Researcher: The target is an HPt domain-containing protein from Chloroflexota: MTQSYADKDSTTLPIWDRAAALRRLDGDEALLSELMDMLLNQIEEGIAHFAEAIERGDARGVEQTAHSLKGASASLGAERFRQCAFHLEQIGRSGDLSDAANALAKLREEAHLLRQAFRS

The starting minibinder is: NKMKKFKVTLVVQKRSKNNEDGKYPFEVAFRTFVLAKNREEAKKKYDKKVKAAKELAKKYGGTEDDFEVEDDSFVAYAGDLRISVRLEEVENQ

Predicted starting complex, target first:
């Protein structure tokens, strides 16, 4: 039972579910493109803030930043990225930032993949 | 000394183009915020988001006459969109 976790998550989720995001916007392709640009810019700003917050031990800053990115990414079909943001939110909520740097590295990698998917 | 934080929030709201009555409320299509450690940093982030909000509004037919601009708050109505940016001080507790 325990080994099925990783296989399900990593093999079935797209980097970006464009079709789902487009349906939420009533087919408005131009709006989807603009909102994705905003999301990617927000992610870049969030990554910088995560790095600062982790260095300072500011767990609430980690939690709040992650909460914002989680909500923004969920709206636009970025479920893999949202899961990374949720993981950082849980770390921040716990008050124990021991795993935060590793979680940030994974979130940064997923952000890169999302940007590539948007531009392709 | 308590540390104070600032929050800059951007919201894009949309209403259905198929709303024949024109009475349905705007619904959130995209919401995000960033934190800043001081007002100077927050103002820079606010100005950047307001610039982006104005550009989006103009693509949907918004004009400067449709913008509601205050010191720490911006709202634009453009087509079926309502776009807002707000800067606020929040307590770190």
């Amino acid at each position: 039972m325990t080994q099925s976790y990783a296989d399900k998550d990593s093999t079935t989720l797209p980097i970006w579910d464009r079709a789902a995001a487009l349906r939420r916007l009533d087919g408005d392709e131009a709006l989807l493109s603009e909102l994705m640009d905003m999301l990617l810019n927000q992610i870049e700003e969030g990554i910088a803030h995560f790095a600062e917050a982790i260095e300072r031990g500011d767990a609430r800053g980690v939690e709040q930043t992650a909460h914002s990115l989680k909500g923004a990414s969920a709206s636009l079909g970025a479920e893999r990225f949202r899961q990374c943001a949720f993981h950082l939110e849980q770390i921040g909520r716990s008050g124990d930032l021991s795993d935060a740097a590793n979680a940030l590295a994974k979130l940064r990698e997923e952000a890169h993949l999302l940007r590539q998917a948007f531009r392709s | 000394n308590k540390m104070k934080k600032f929050k800059v929030t951007l919201v894009v709201q949309k209403r259905s183009k198929n709303n024949e009555d024109g009475k349905y409320p705007f619904e959130v299509a995209f919401r995000t915020f960033v934190l800043a450690k001081n007002r100077e940093e927050a103002k820079k982030k606010y100005d950047k988001k307001v610039k982006a909000a104005k550009e989006l509004a103009k693509k949907y037919g918004g004009t400067e006459d449709d913008f509601e601009v205050e010191d720490d708050s911006f709202v634009a109505y453009a087509g079926d969109l309502r776009i807002s940016v707000r800067l606020e001080e929040v307590e770190n507790q």

Modeller: All structures and binding effects here are predictions from modelled interfaces, not measurements.

Researcher: How does the binder mutation F30M stack up against the template, our best design so far?

Modeller: Roughly level in predicted binding, so the template stays. On strand 2, Phe30 rests against target Leu35, Met38, Leu39, Ala72 and Leu76. Methionine, also hydrophobic, keeps all but Ala72.

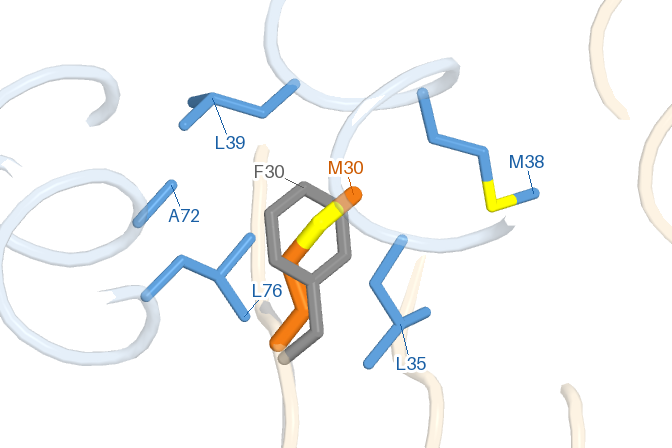
F30M by target Leu35, Met38, Leu39, Ala72 and Leu76, with the old side chain gray, the new orange and the target blue. These views use one predicted model apiece and draw its polar contacts as dashes; the description keeps to bonds found in a majority of the models.

Researcher: How do R31L and K59F together alter recognition?

Modeller: Predicted recognition worsens greatly. Binder position 31 only grazes the target either way. On helix 1, Phe59 meets target Ala30 but gives up lysine's salt bridge to Glu34, a plausible cost, though neither mutation is isolated.

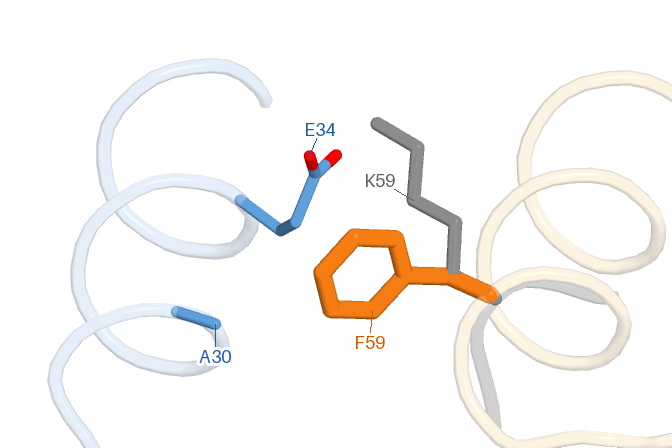
K59F near target Ala30 and Glu34.

Researcher: If the template acquires L35N, which way would binding move?

Modeller: Probably nowhere. The binder's Leu35, on strand 2, leans on target His49 and Gln64, while asparagine just brushes Gln64. Leucine apparently contributes little here.

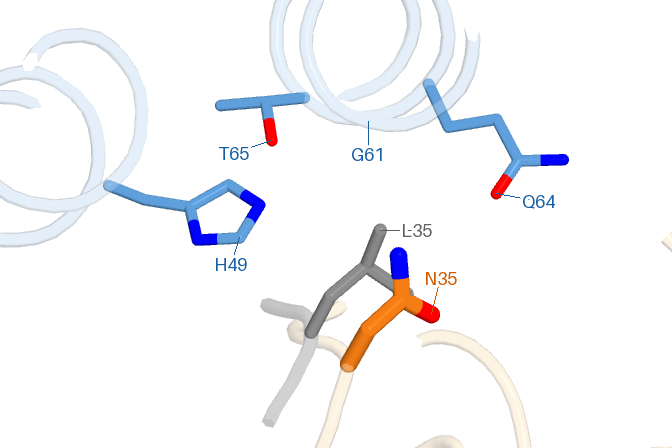
L35N near target His49, Gly61, Gln64 and Thr65.

Researcher: Does A29I with K49L enhance binding?

Modeller: No, predicted binding is about unaltered. Ile29 gains contact with target Leu25 and Leu31 and a backbone hydrogen bond to Arg24. Leu49 loses lysine's links to target Gln42 and Glu45, though binder Lys45 now pairs with Glu45. Gains and losses may cancel.

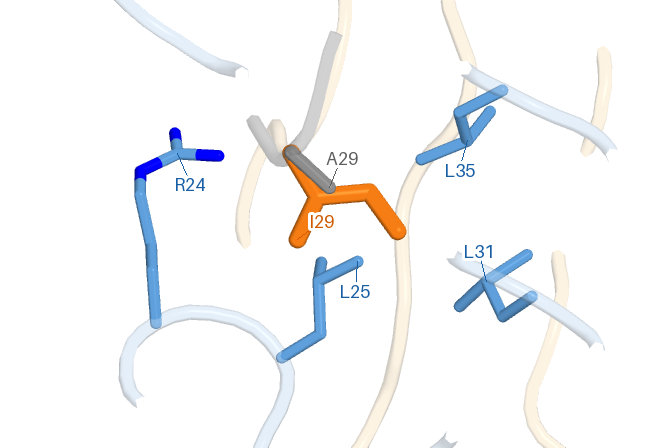
A29I near target Arg24, Leu25, Leu31 and Leu35.

Researcher: How does F30M with F33E compare with the template?

Modeller: It is predicted to fall behind. Glu33 hydrogen-bonds to target Gln42 and Ser68 but lacks the ring's packing against Gln64 and Ser68, and binder Thr32 loses its hydrogen bonds. Since F30M alone is neutral, F33E is the likelier cause.

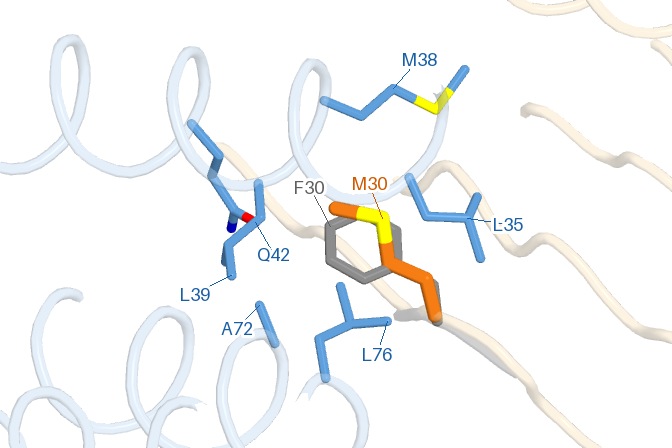
F30M near target Leu35, Met38, Leu39, Gln42, Ala72 and Leu76.

Researcher: What do F30R and K48R do to recognition?

Modeller: It is predicted to worsen sharply, and no reliable bound arrangement emerges. Putting a charge into Phe30's hydrophobic patch seems harsher than conservatively replacing Lys48, the partner of target Glu45, but that is inference.

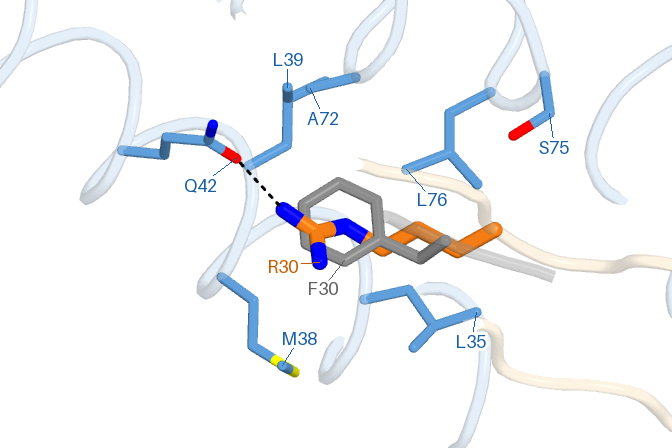
F30R with target Leu35, Met38, Leu39, Gln42, Ala72, Ser75 and Leu76.

Researcher: Where would V12T with L35R take binding?

Modeller: Downward, most likely. On strand 1, Thr12 still touches target Leu35, but brings a polar group to a greasy neighbour. Arg35 keeps target Gln64 and loses His49, while binder Lys5 loses its salt bridge to Asp58. Either mutation could be responsible.

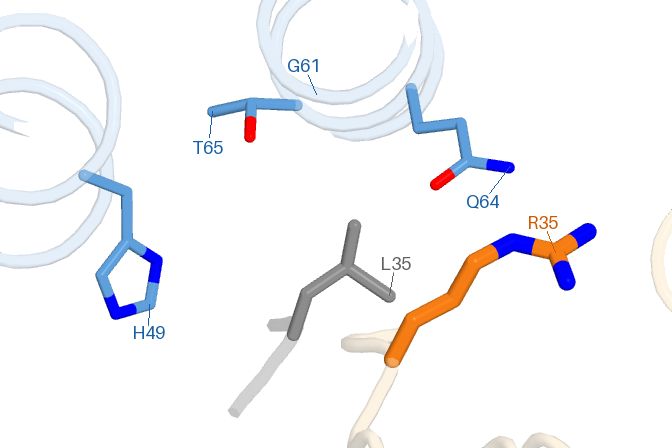
L35R near target His49, Gly61, Gln64 and Thr65.

Researcher: Does P25E enhance binding?

Modeller: Yes, predicted binding improves, and this becomes the template. Neither residue at this strand 2 position holds a steady target contact. The pose shifts, bringing binder Phe26 against target Leu25 and Leu35, while binder Lys5 trades Asp58 for Gln64. Removing proline may free the backbone to settle differently.

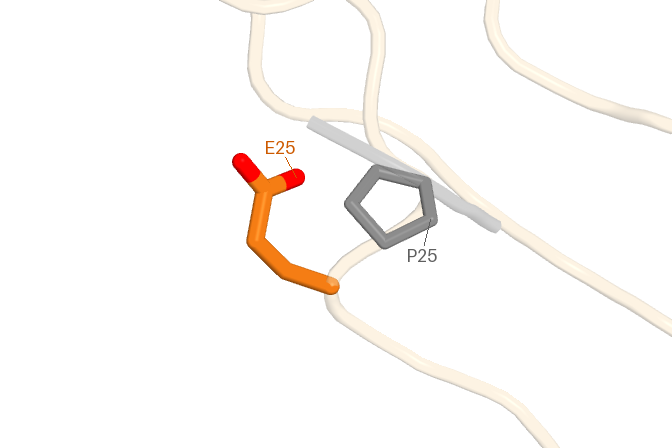
P25E, with the old binder laid onto the new pose and no target residue close enough to draw.

Researcher: How does F26Y with A29L stack up?

Modeller: Behind the template, by prediction. Phe26 nestles against target Arg24, Leu25, Leu35 and Ser75, whereas Tyr26 finds no stable partner as the pose shifts. Leu29 reaches target Arg24 and Leu25, apparently without compensating.

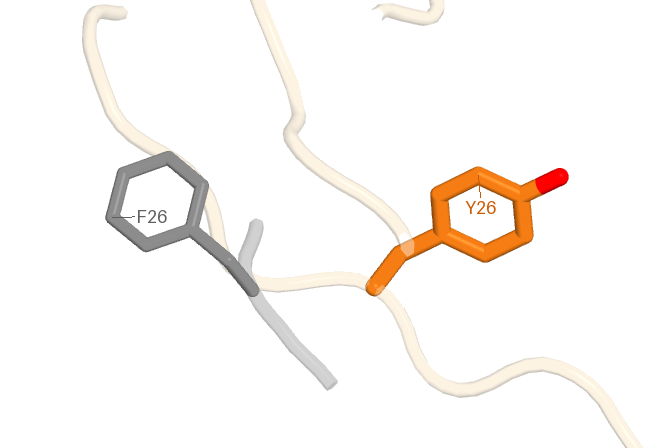
F26Y, with the old binder laid onto the new pose and no target residue within drawing range.

Researcher: How does S16R alter recognition?

Modeller: Predicted recognition worsens. Unlike serine, this loop arginine engages the target, forming a salt bridge with Asp26 and a hydrogen bond to Arg24's backbone. But the pose shifts and binder Phe26 leaves target Leu25 and Leu35, which may outweigh those gains.

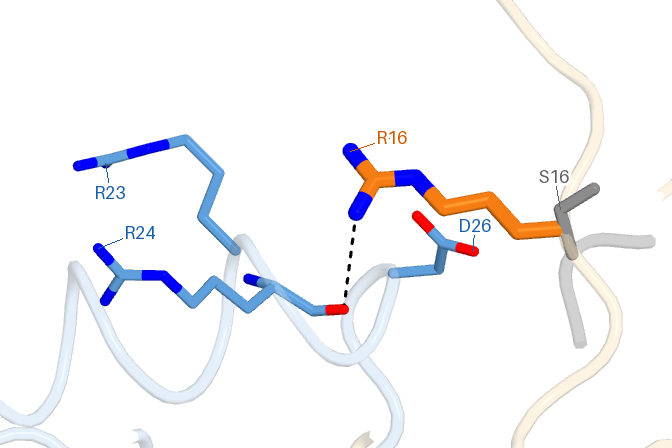
S16R near target Arg23, Arg24 and Asp26.

Researcher: Suppose the current template acquires F30M. Where does binding go?

Modeller: Downward, most likely. Met30 keeps target Met38 and Leu39 and gains Leu35, but loses Gln42 and Ala72. The pose moves, and binder Phe26 loses its leucine contacts. A mutation tolerated in one pose can be costly in another.

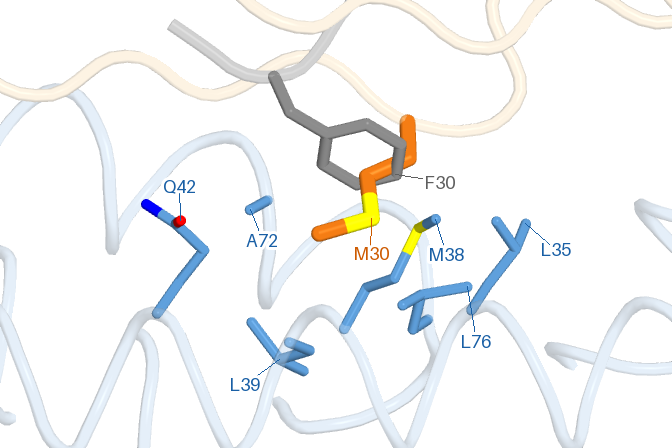
F30M by target Leu35, Met38, Leu39, Gln42, Ala72 and Leu76, with the old binder laid onto the new pose.

Researcher: Does E27P enhance binding?

Modeller: No, it reduces predicted binding. Glu27's backbone hydrogen bond to target Ser75 gives way to one with Arg24, and binder Lys14 and Phe26 lose target Leu25. Proline, rigid and lacking an amide hydrogen, may distort this stretch of strand 2.

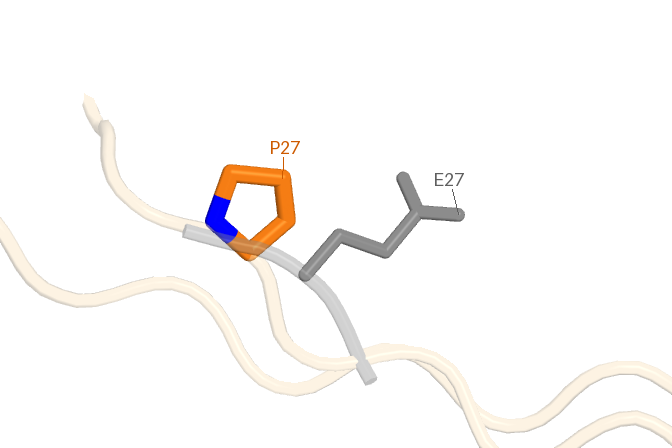
E27P, with no target residue close enough to draw.

Researcher: How does F26I with K49Q compare?

Modeller: Roughly level in the predictions. Ile26 keeps target Leu25 and adds Asp26, despite losing the ring's other contacts, so an aromatic seems dispensable. Binder Lys49 only skims target Glu45 in this template, leaving glutamine little to lose.

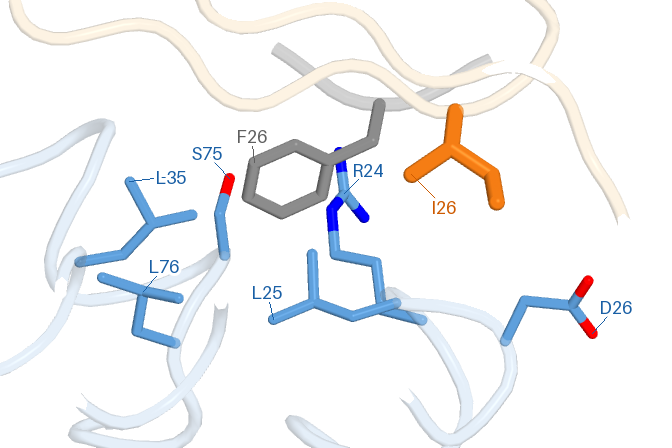
F26I near target Arg24, Leu25, Asp26, Leu35, Ser75 and Leu76.

Researcher: How do V12M and V28Q affect recognition?

Modeller: It is predicted to become far worse. Met12 keeps target Leu35 and adds Leu31. On strand 2, however, Val28 fits among target Leu35, Ala72, Ser75 and Leu76, and Gln28 loses them all as the pose shifts. Polar glutamine probably suits that patch poorly, though it is not tried alone.

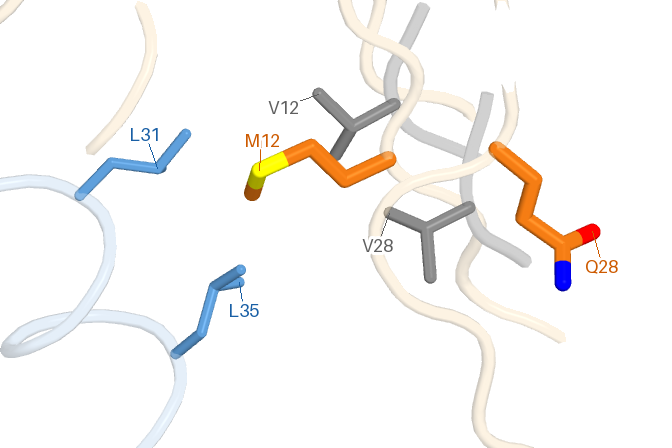
V28Q and V12M with target Leu31 and Leu35, the old binder laid onto the new pose.

Researcher: With F30Y, which way would binding move?

Modeller: Down, in the predictions. Tyr30 contacts the hydrophobic patch and hydrogen-bonds to the backbone of target Leu39. Yet the pose shifts and binder Phe26 loses target Leu25, Leu35 and Ser75. Accommodating the hydroxyl may cost packing elsewhere.

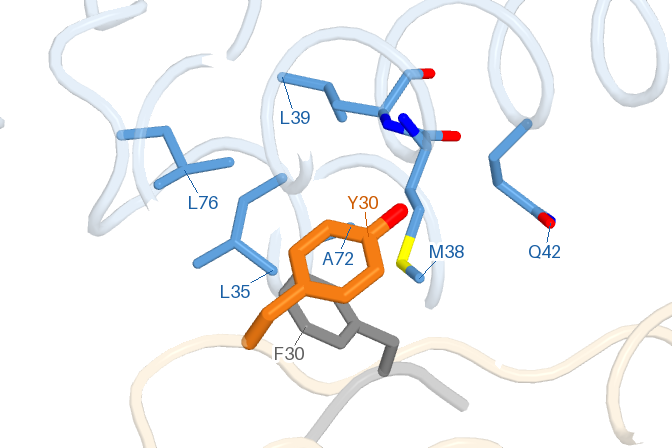
F30Y by target Leu35, Met38, Leu39, Gln42, Ala72 and Leu76, with the old binder laid onto the new pose.

Researcher: Does R31G with L35Y enhance binding?

Modeller: Yes, predicted binding improves, and both mutations enter the template. Gly31 preserves the backbone hydrogen bond to target Gln42. Where leucine merely grazed target Arg56, Tyr35 lies against His49, Glu52, Ala53 and Arg56 and hydrogen-bonds to Asp58. Binder Lys5 also regains Asp58. A ring with a polar tip plausibly suits this charged surface, though glycine may contribute too.

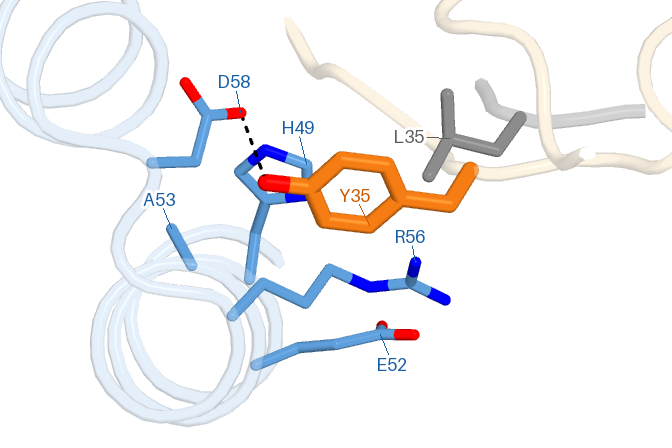
L35Y near target His49, Glu52, Ala53, Arg56 and Asp58.

Researcher: How does E27R with Q93N stack up?

Modeller: Predicted binding is about level. Binder position 27 only brushes target Ser75 with either charge, and the terminal Asn93 makes just glancing contact with target Asp58 and Arg60.

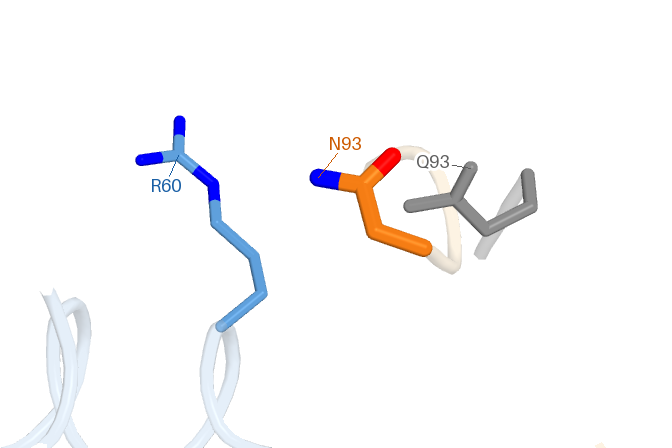
Q93N near target Arg60.

Researcher: How does N18D alter recognition?

Modeller: Predicted recognition is essentially unchanged. Neither residue at this binder loop position touches the target consistently, so the added charge seems to matter little.

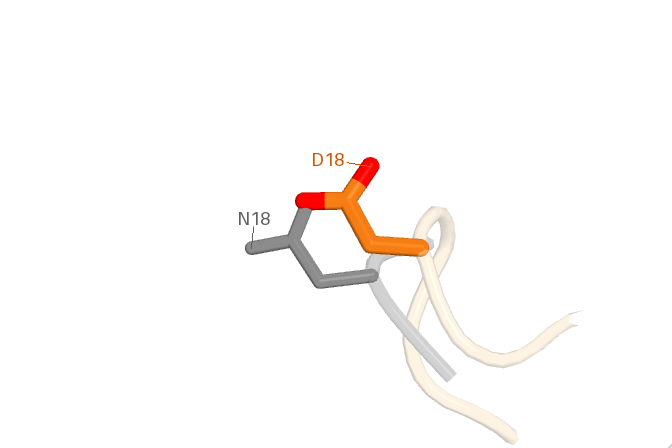
N18D, with no target residue close enough to draw.

Researcher: If the template acquires G31Y and Y35Q, where would binding go?

Modeller: Downward, most likely. Tyr31 keeps the backbone bond to target Gln42 and adds His67 and Ser68. Gln35, though, loses all of tyrosine's contacts, and binder Phe30 slips off target Leu35 and Leu76. This fits Tyr35 being valuable, without isolating it.

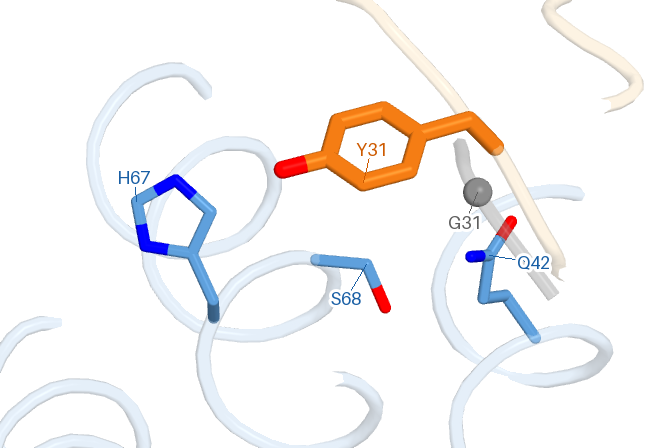
G31Y near target Gln42, His67 and Ser68.

Researcher: Which design is best overall?

Modeller: The one carrying P25E, R31G and L35Y, predicted to bind far better than the start, with a confidently modelled interface: NKMKKFKVTLVVQKRSKNNEDGKYEFEVAFGTFVYAKNREEAKKKYDKKVKAAKELAKKYGGTEDDFEVEDDSFVAYAGDLRISVRLEEVENQ

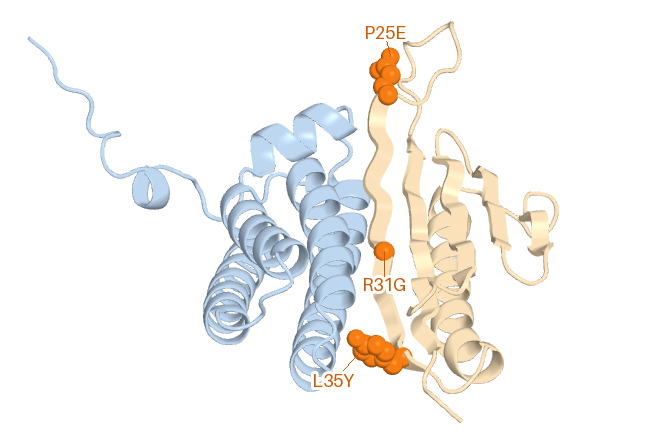
The final complex, with the target pale blue, the binder pale orange and side chains that differ from the start as orange spheres.

Researcher: What does this target want from a binder?

Modeller: The predictions favor hydrophobic side chains along strand 2. Binder Phe26, Val28 and Phe30 cover the target surface around Leu25, Leu35, Met38, Leu39, Ala72 and Leu76. Phenylalanine is preferred at 30, while isoleucine appears tolerated at 26. Further along, they favor Gly31, whose backbone bonds to target Gln42, Phe33 against His49 and Gln64, and Tyr35 reaching Arg56 and Asp58. Around this core, binder Lys5, Lys14 and Lys59 pair with target Asp58, Asp26 and Glu34, and Lys45 and Lys49 with Glu45.

They disfavor proline at binder positions 25 and 27 and, judging from paired mutations, polar or charged replacements at 28, 30 and 33. Above all, they argue against gaining a local contact at the price of pulling Phe26 off the target's leucines.